The starting design is an antibody Fv that sits against a largely helical surface of its target, a DUF4325 domain-containing protein from Helicobacter. All structures and binding effects described here are inferred by computation, not observed in experiments.

Target sequence: MLNVAEIIGKNIGVTTEDGEKLHNKIKETYKEGQKIEVSFDKVMVISHFLNVAIGKLYFEFPETSWDSLDKDIVYRGLSEDDDSLLKKEVIETAKFQSKNPNKAEEIQRKVLRRK

Starting design: VH: EVQLQQSGAELVKPGASVKLSCTASGFTFTDLTMHWVKQRPEQGLEWIGRIEFGDGYTKYDPKFQGKATITADTSSNTAYLQLSSLTSEDTAVYYCARDYPPGYWGQGTTLTVSS VL: DIVLTQSQKFMSTSVGDRVSVTCKASQNIKMWLAWYQQKPGQSPKALIYSASNRYSGVPDRFTGSGSGTDFTLTISNVQSEDLAEYFCQQDLRAPYTFGGGTKLEIK

Computed backbone of the complex, before any changes:
């Protein structure tokens, strides 16, 4: 089990540094087919922290591994709002951008043309 | 297309400082990550450090602590590498490379430190 | 720091051959190894991420394999344009170190 408060040394996950500590620990521990628990007990989080710690995994693993990532990493201790933030926003946005590296550029160009 | 455009070649005197730039076009995953890499003739690649555009967090190889300073201007998607107290050992080609998505490298900037 | 050793600094081969470039890590880095190609006068080009996954546009003749400490980039059916230096890099944790490189010559 990975204890987030112990890994980052505090009870609030905000910065890139905080996110990187958890991210690196997941990369060191994760093995496909073996469940790992990540406990957020007594830890407050924001989206930036979750993007760095978790979202970046979906750029570092191929799409064929994403179902395994979703199943093998078990997140505990998040509030209902933070659990939804992670699963429905952070992870889904990372998956979309990983599959569509040029979509942000195309959307930006279309917006500029409309003006 | 995602592209990284680096500033032009520099010829500078020992003891001076220089600031190299790298501009990303295309898009970002929530927080653009930019790496800097040094390459000397007949030598391998050396990772200098990286910056996260979201909060300005930097990480350096200890060998470049005090030598290199990495900064960013998020409004222009530009990263900077400042090198101080230049010596002949700083004569090299410097590359920027982007993460999230990974796999994008700039064209390189040649720095020559000469009396 | 994680040290990556590419024991062969120079390799010579012929068009159509199969060649393997090796990279050994000083500690277990699982699959967190990338391969780069640098042709003369050019910037590095990403070939492989996470030990075995090709970037888009990389020919199928480039294959990455290995995990833990021993990694291999295999080039099948070598072409004249494969004349380059090949580098491994670990991306498990900073500093994200590179191997010393392997220069591939084509006869």
């Amino acid at each position: 089990m990975l204890n987030v408060a112990e890994i980052i040394g505090k009870n609030i996950g905000v910065t890139t540094e905080d996110g990187e500590k958890l991210h690196n620990k997941i990369k060191e521990t994760y093995k496909e087919g073996q469940k790992i628990e990540v406990s957020f007990d007594k830890v407050m989080v924001i989206s930036h922290f979750l993007n760095v710690a978790i979202g970046k995994l979906y750029f570092e693993f191929p799409e064929t591994s994403w179902d395994s990532l979703d199943k093998d990493i078990v997140y505990r201790g998040l509030s209902e709002d933070d659990d939804s933030l992670l699963k429905k926003e952070v992870i889904e946005t990372a998956k979309f951008q990983s599959k569509n590296p040029n979509k942000a550029e195309e959307i930006q160009r279309k917006v500029l043309r409309r003006k | 297309e995602v592209q990284l455009q680096q500033s032009g070649a520099e010829l500078v005197k020992p003891g001076a400082s220089v600031k190299l730039s790298c501009t990303a076009s295309g898009f970002t995953f929530t927080d653009l990550t930019m790496h800097w890499v040094k390459q000397r003739p007949e030598q391998g690649l050396e990772w200098i450090g990286r910056i996260e555009f979201g909060d300005g967090y930097t990480k350096y190889d200890p060998k470049f602590q005090g030598k290199a300073t990495i900064t960013a201007d998020t409004s222009s998607n530009t990263a900077y590498l400042q090198l101080s107290s230049l010596t002949s050992e700083d004569t090299a080609v410097y590359y920027c490379a982007r993460d999230y998505p990974p796999g994008y490298w700039g064209q390189g900037t040649t720095l020559t430190v000469s009396s | 720091d994680i040290v990556l050793t590419q024991s062969q600094k120079f390799m010579s081969t012929s068009v159509g051959d199969r060649v393997s470039v090796t990279c050994k890590a000083s500690q277990n880095i699982k699959m967190w190894l990338a391969w780069y190609q640098q042709k003369p006068g050019q910037s590095p080009k990403a070939l492989i991420y996470s030990a075995s996954n090709r970037y888009s546009g990389v020919p199928d003749r480039f294959t990455g394999s290995g995990s833990g400490t021993d990694f291999t980039l295999t080039i099948s059916n070598v072409q004249s344009e494969d004349l380059a230096e090949y580098f491994c890099q670990q991306d498990l944790r900073a500093p994200y170190t590179f191997g010393g490189g392997t220069k591939l010559e084509i006869k």

Numbering is sequential along each chain. Binder residues are marked VH or VL, and unmarked residues belong to the target.

At the outset, VH Arg50 and VH Lys59 form salt bridges with Glu20, VH Glu52 pairs with Lys56, and VH Tyr100 lies against Lys56, Phe59 and Glu60. VL meets the target around Lys27 and Glu28, and from Glu60 to Pro62.

## Step 1

VH Thr28 only grazes Gln97. What does VH Thr28→Phe do?

Prediction: Affinity increases, and the substitution is kept. The phenylalanine also just brushes Gln97, so the contacts do not explain the gain.

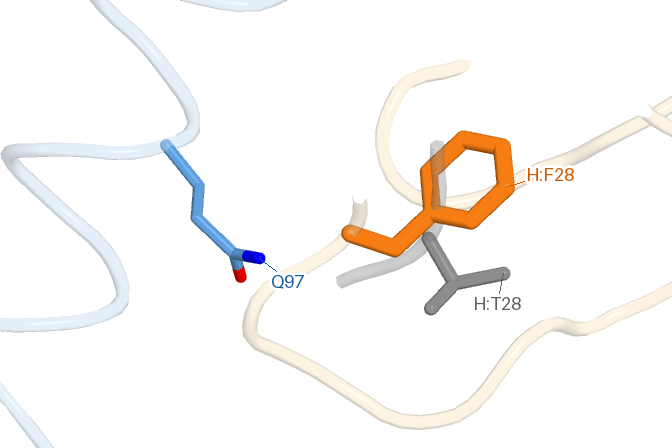
VH Thr28→Phe beside Gln97, with the old side chain gray, the new one orange and target residues blue. These views use one predicted model apiece and draw its polar contacts as dashes; some don't hold up in repeat predictions, and the text doesn't count them.

## Step 2

VH Asp31 hydrogen-bonds to His48, while VL Lys30 rests on Glu28 and bonds to the Tyr30 backbone. What follows from VH Asp31→Phe with VL Lys30→Gly?

Prediction: Affinity is far lower, and the pair is dropped. No reliable binding pose emerges. Either lost polar contact could matter, as could a loop loosened by glycine.

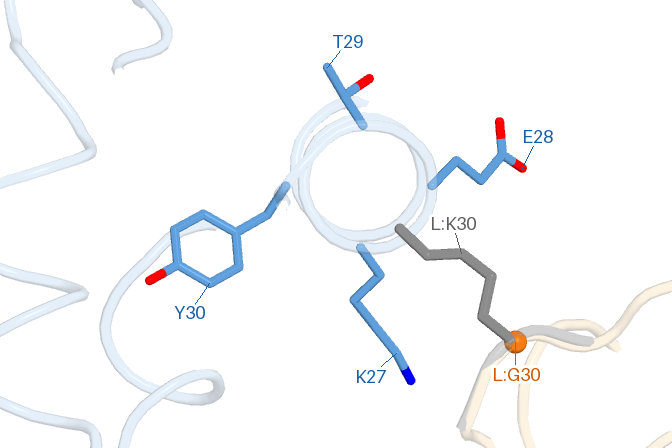
VL Lys30→Gly, overlaid on the earlier pose, near Glu28 and Tyr30.

## Step 3

VH Phe27 leans on Ala104. How does VH Phe27→Gln fare?

Prediction: Affinity decreases sharply, so phenylalanine stays. The complex cannot be modelled with confidence, suggesting that this design depends on the ring for packing or loop shape.

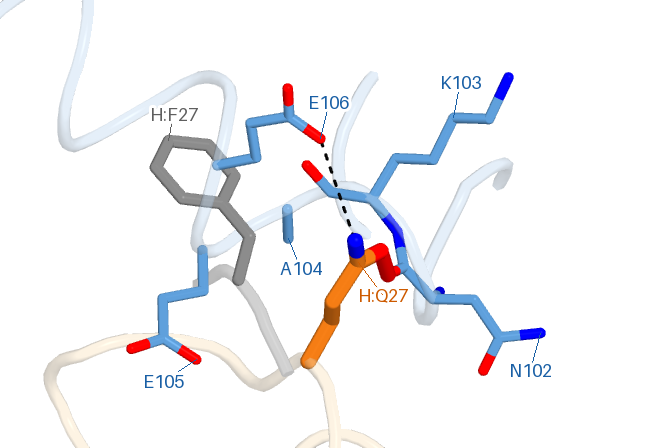
VH Phe27→Gln near Asn102, Ala104 and Glu105.

## Step 4

VH Asp31 bonds to His48, VH Tyr57 touches Thr16 and Glu17 and bonds to Glu20, and the VL Asp91 backbone bonds to Lys27. What about VH Asp31→Phe, VH Tyr57→His and VL Asp91→Asn together?

Prediction: Affinity is higher, and all three carry forward. VH Phe31 packs against Asn51 and Phe59, VH His57 retains only Thr16, and VL Asn91 preserves the backbone bond. Burying the new phenyl ring may outweigh the losses, which include the salt bridge from VH Glu52 to Lys56, though no substitution is isolated. Evidently VH Phe31 is compatible with this site, despite step 2.

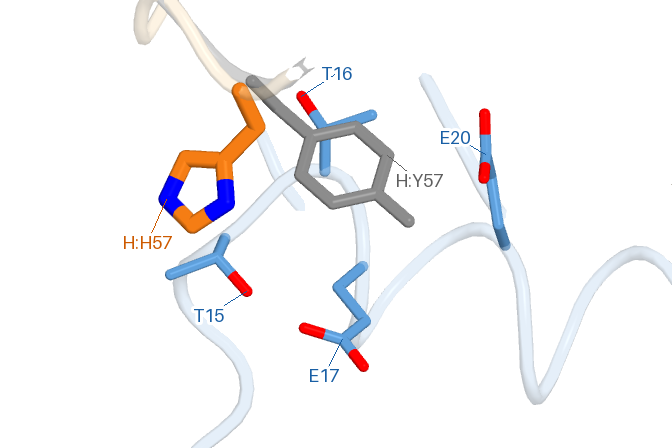
VH Tyr57→His near Thr16, Glu17 and Glu20.

## Step 5

VH Phe27 now only skims Glu105. What does VH Phe27→Gln do in this setting?

Prediction: Affinity is about the same, and the substitution is not adopted. The glutamine meets Asn102, while VH Lys59 loses its salt bridge to Glu20. The contrast with step 3 suggests that the interface has come to rely less on this ring.

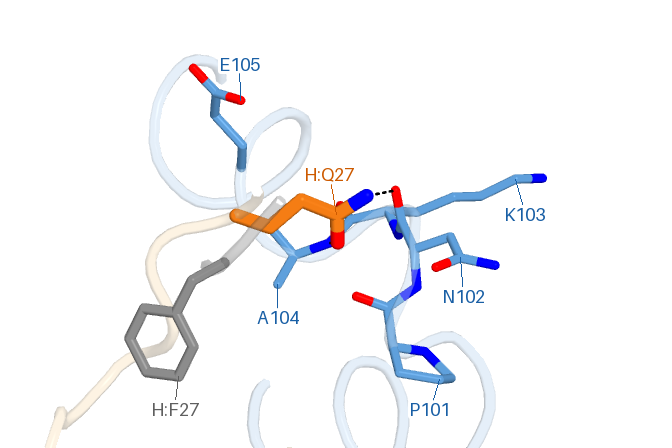
VH Phe27→Gln near Pro101, Asn102 and Glu105.

## Step 6

VH Tyr100 lies against Lys56, Phe59 and Glu60, and VL Tyr49 against Glu60 and Pro62. What happens with VH Tyr100→Val and VL Tyr49→Val?

Prediction: Affinity is essentially unchanged, and both tyrosines stay. Each valine reaches only Glu60, VL Val49 faintly. New hydrogen bonds to Lys56 from VH Thr33 and the VH Phe31 backbone may offset the lost packing.

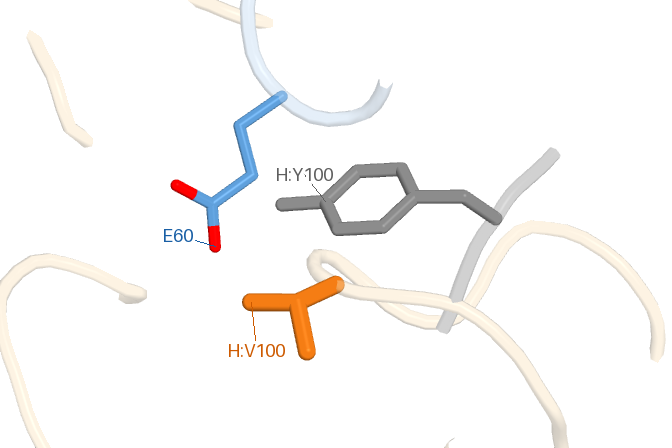
VH Tyr100→Val beside Glu60, with the old binder overlaid on the new pose.

## Step 7

VH Asp55 hydrogen-bonds to Thr16 and His48. VL Trp32 bonds to the Lys27 backbone and contacts Lys27, Glu60 and Phe61. How do VH Asp55→Ser and VL Trp32→Phe fare?

Prediction: Affinity is much lower, with no dependable pose, and neither is kept. Phenylalanine lacks tryptophan's hydrogen-bond donor and serine lacks aspartate's charge and reach, so either could be responsible.

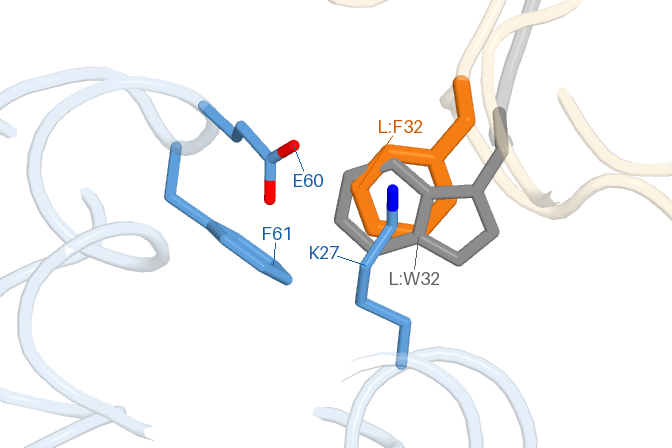
VL Trp32→Phe near Lys27, Glu60 and Phe61.

## Step 8

VH Phe28 now contacts Glu105 and Gln108, VH Glu52 contacts Thr16 and His48, and VH His57 touches Thr16. What comes of VH Phe28→Gln, VH Glu52→His and VH His57→Leu?

Prediction: Affinity decreases greatly, and the set is discarded. The binder's placement becomes uncertain. Disturbing the polar fit around Thr16 is one possible cause, and removing the VH Phe28 ring is another.

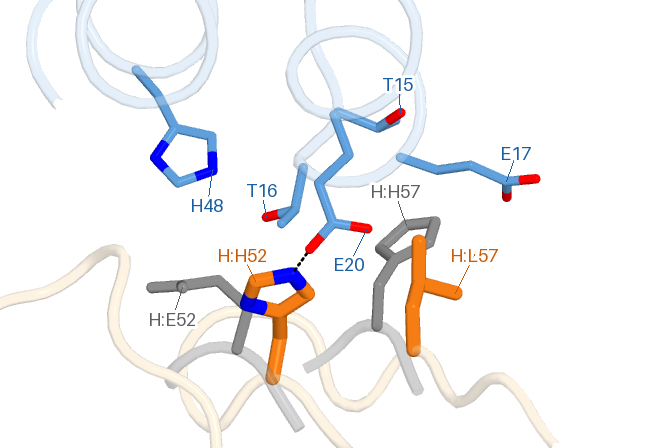
VH Glu52→His and VH His57→Leu near Thr16, Glu20 and His48.

## Step 9

VL Met31 touches Phe61, and the framework residue VL Tyr49 touches Glu60 and Pro62. What is the effect of VL Met31→Asn with VL Tyr49→Met?

Prediction: Affinity increases, making this the best design so far. VL Asn31 has no lasting target contact, and VL Met49 rests on Glu60. Elsewhere, VH Thr33 bonds to Lys56, VH Glu52 regains its salt bridge, and VH Pro101 returns to Phe59. The pair may let VH settle more snugly.

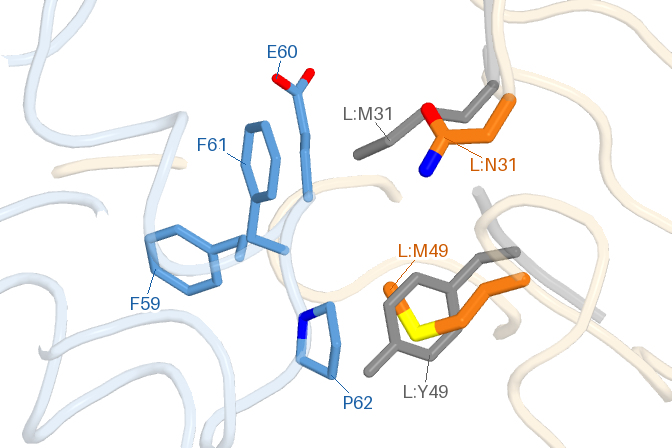
VL Tyr49→Met and VL Met31→Asn near Glu60, Phe61 and Pro62.

## Step 10

VL Met49 rests on Glu60. What if it alone reverts, through VL Met49→Tyr?

Prediction: Affinity is far lower, so methionine remains. The tyrosine contacts Pro62 instead of Glu60. With VL Asn31 present, a flexible side chain seems to fit here better than a rigid ring.

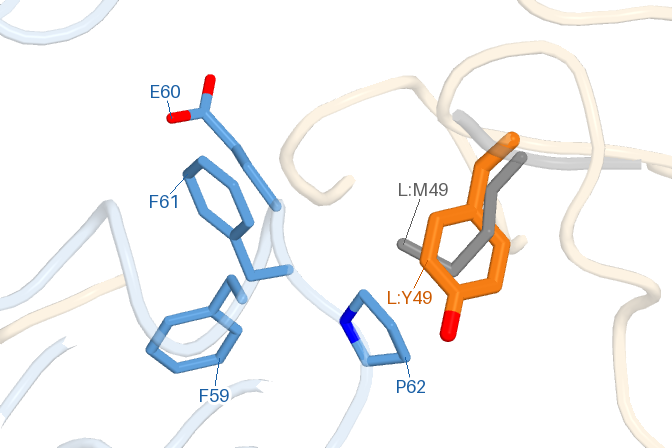
VL Met49→Tyr near Glu60 and Pro62.

## Step 11

VH Phe31 now nestles among Asn51, Gly55, Lys56, Phe59, Thr93, Ala94 and Gln97, while VL Arg93 brushes Asn24 and Glu28. What do VH Phe31→Asp and VL Arg93→Tyr bring?

Prediction: A large decrease in affinity rules out the pair. VH Asp31 trades all that packing for a hydrogen bond to His48, VL Tyr93 bonds to Glu28, and VL Met49 leaves Glu60. Emptying the phenylalanine's pocket is the likelier cause.

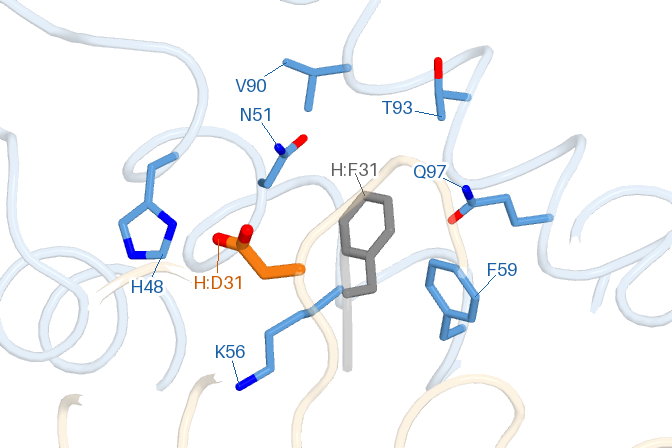
VH Phe31→Asp near His48, Asn51, Phe59 and Thr93.

## Step 12

VH Phe27 grazes Ala104, VH Phe28 contacts Gln97, Ala104 and Ile107, and VH Phe29 has no consistent partner on the target. What happens with VH Phe27→Gln, VH Phe28→Met and VH Phe29→Val?

Prediction: Affinity is higher, and all three are retained. VH Gln27 and VH Met28 only skim Ala104, but VH Val29 packs against Gln97 and VH Val2 gains contact with the target's Pro101. Shedding bulky rings may help the loop seat itself, though the credit belongs to the set.

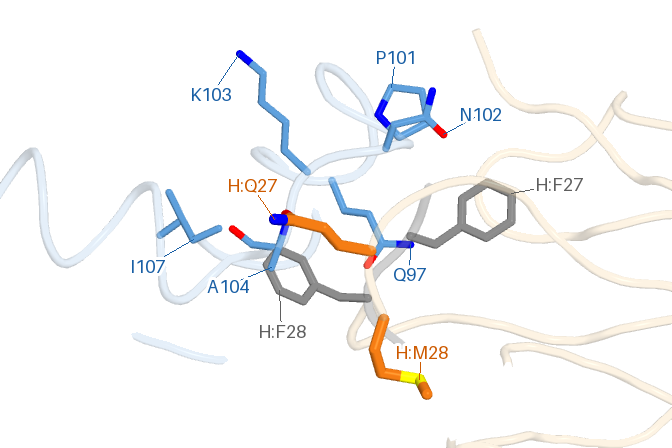
VH Phe27→Gln and VH Phe28→Met near Gln97, Ala104 and Ile107.

## Step 13

VH His57 touches Thr16, and VH Pro101 lies against the target's Phe59 and Pro101. How do VH His57→Asp and VH Pro101→Glu fare?

Prediction: Affinity decreases steeply, and both are rejected. VH Asp57 still touches Thr16, but VH Glu101 loses Phe59, and VH Tyr100 loses its hydrogen bond to Glu60. Glutamate probably suits this nonpolar patch poorly, and extra negative charge near Glu17 and Glu20 may add to the cost.

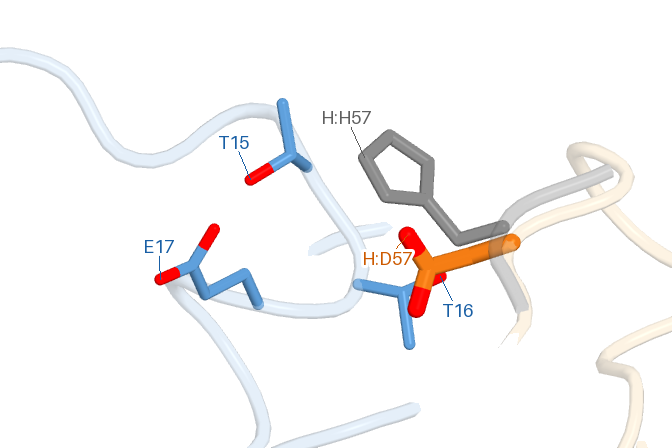
VH His57→Asp near Thr15, Thr16 and Glu17.

## Step 14

VH Pro101 contacts the target's Phe59 and Pro101, while VH Pro102 just reaches Phe59. What about VH Pro101→Val with VH Pro102→Leu?

Prediction: Affinity is much lower, so the prolines stay. The valine shifts to Glu60, the leucine finds no stable contact, and VH Glu52 and VH Asp55 lose interactions with Thr16. The prolines may hold a loop shape that positions the wider interface.

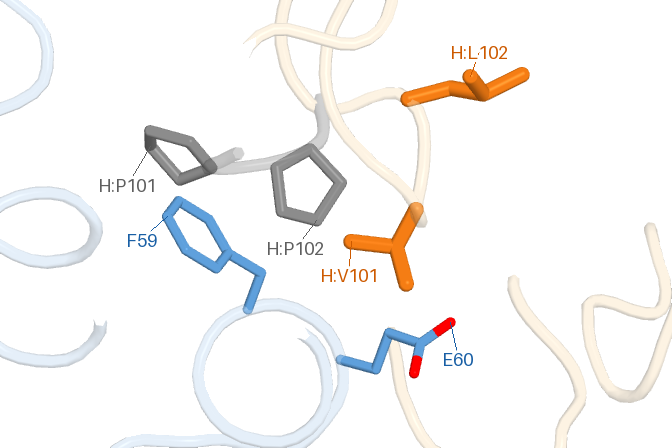
VH Pro101→Val and VH Pro102→Leu near Phe59 and Glu60, with the old binder overlaid on the new pose.

## Step 15

VH Arg98 skims the target's Gln97 and Pro101. VH Tyr100 covers Lys56, Phe59 and Glu60, with hydrogen bonds to Glu60 and Gln97, and the VL Asn91 backbone bonds to Lys27. What follows from VH Arg98→Tyr, VH Tyr100→Asp and VL Asn91→Ser?

Prediction: Affinity decreases heavily, no convincing pose is found, and none is kept. Replacing a ring with a carboxylate beside Glu60 could cause repulsion, although the other substitutions may contribute.

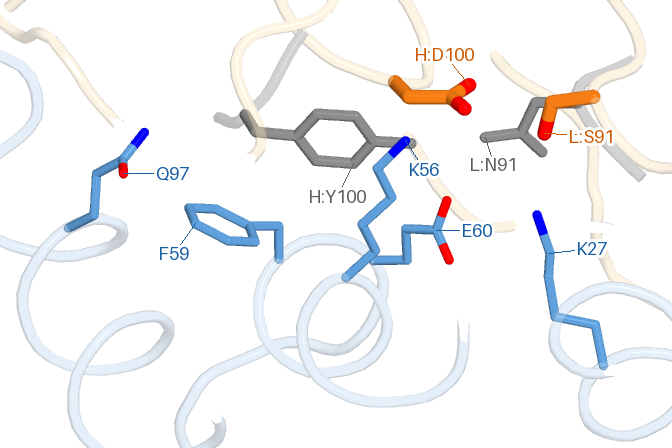
VH Tyr100→Asp and VL Asn91→Ser, overlaid on the earlier pose, near Lys27, Phe59 and Glu60.

## Step 16

VH Phe31 sits in the pocket that includes Gly55, Phe59 and Ala94, its backbone bonded to Gln97. What does VH Phe31→Arg do?

Prediction: Affinity is far lower, and phenylalanine is retained. The variant cannot be placed reliably. Arginine is also large, but burying its charge in this partly nonpolar pocket is probably costly.

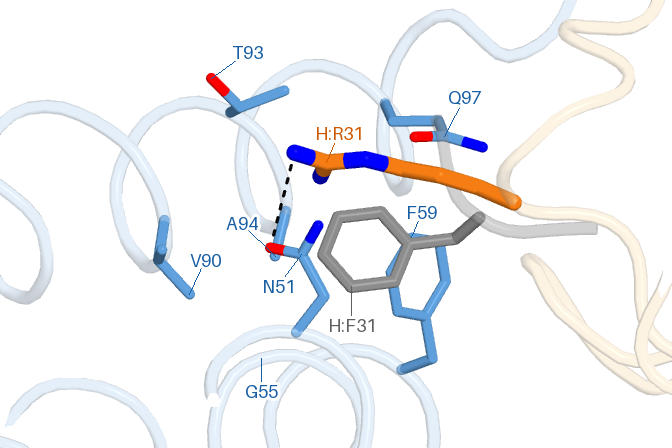
VH Phe31→Arg near Gly55, Phe59, Ala94 and Gln97.

## Step 17

VH Asp55 bonds to Thr16 and His48, VL Met49 contacts Glu60 and Phe61, and the VL Asn91 backbone bonds to Lys27. What comes of VH Asp55→Ser, VL Met49→Gln and VL Asn91→Asp?

Prediction: Affinity is much lower than in the best design so far, which stands. VH Ser55 keeps only a bond to Thr16, VL Gln49 loses Phe61 but bonds to the Phe59 backbone, and VL Asp91 still holds Lys27. The thinner network at VH position 55 is a plausible cause, consistent with step 7, but neither step isolates it.

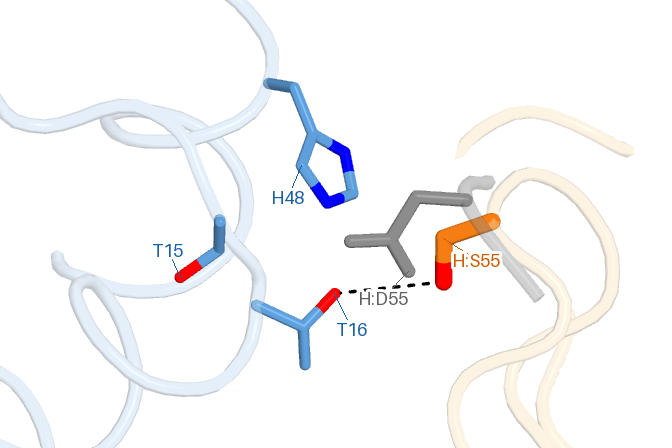
VH Asp55→Ser near Thr15, Thr16 and His48.

## Step 18

VL Arg93 now forms a salt bridge with Glu28. What does VL Arg93→Tyr do alone?

Prediction: Affinity is about level, and arginine stays. Tyrosine packs against Glu28 and hydrogen-bonds to it, apparently compensating for the salt bridge. This points to VH Phe31→Asp as the main cost in step 11.

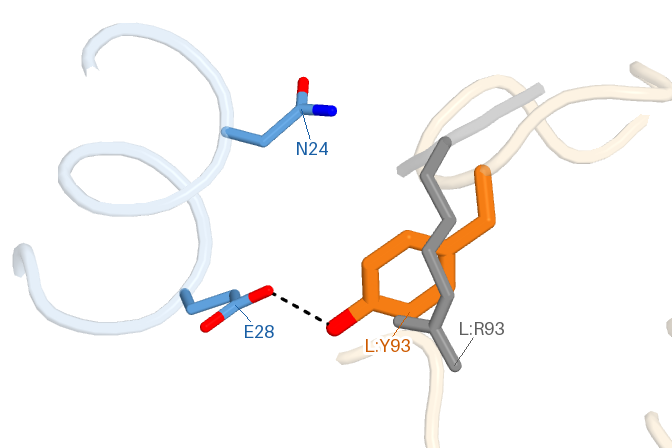
VL Arg93→Tyr near Asn24 and Glu28.

## What does this target want from a binder?

The best design overall comes from step 12 and includes the substitutions of steps 1, 4 and 9, with VH position 28 changed again to methionine. Its predicted affinity is far higher than the starting design's, and its interface is modelled with confidence.

Final design: VH: EVQLQQSGAELVKPGASVKLSCTASGQMVTFLTMHWVKQRPEQGLEWIGRIEFGDGHTKYDPKFQGKATITADTSSNTAYLQLSSLTSEDTAVYYCARDYPPGYWGQGTTLTVSS VL: DIVLTQSQKFMSTSVGDRVSVTCKASQNIKNWLAWYQQKPGQSPKALIMSASNRYSGVPDRFTGSGSGTDFTLTISNVQSEDLAEYFCQQNLRAPYTFGGGTKLEIK

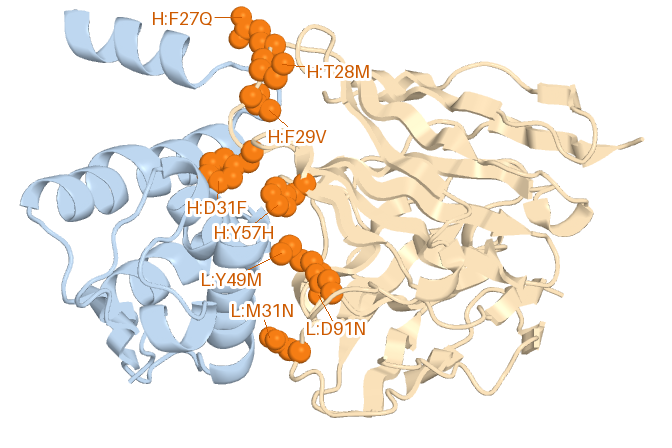
The final complex, with the target pale blue, the binder pale orange and side chains that differ from the start as orange spheres.

The predictions favor phenylalanine at VH position 31, filling the pocket between the helices that carry Phe59 and Ala94. They also favor flexible methionine over tyrosine at VL position 49, beside Glu60 and Phe61. Single substitutions support both choices.

Combined substitutions suggest, less firmly, keeping rigid VH Pro101 and VH Pro102 near Phe59, the hydrogen-bond acceptor VH Asp55 at Thr16 and His48, and VL Lys30 and VL Trp32 as donors to the backbone around Lys27. In the final model, complementary charges meet Glu20, Lys56 and Glu28, although VL position 93 accepts tyrosine as well as arginine. VH Tyr100 makes broad contacts, yet valine is tolerated there alongside VL Val49.

The predictions disfavor charge at VH position 31 in place of the ring, and combinations that put acidic residues at VH position 100 or 101, near Phe59 and Glu60. At VH positions 27 to 29, they depend on context: rings help at the first two early on, but with the pocket filled, the less bulky set of glutamine, methionine and valine is preferred.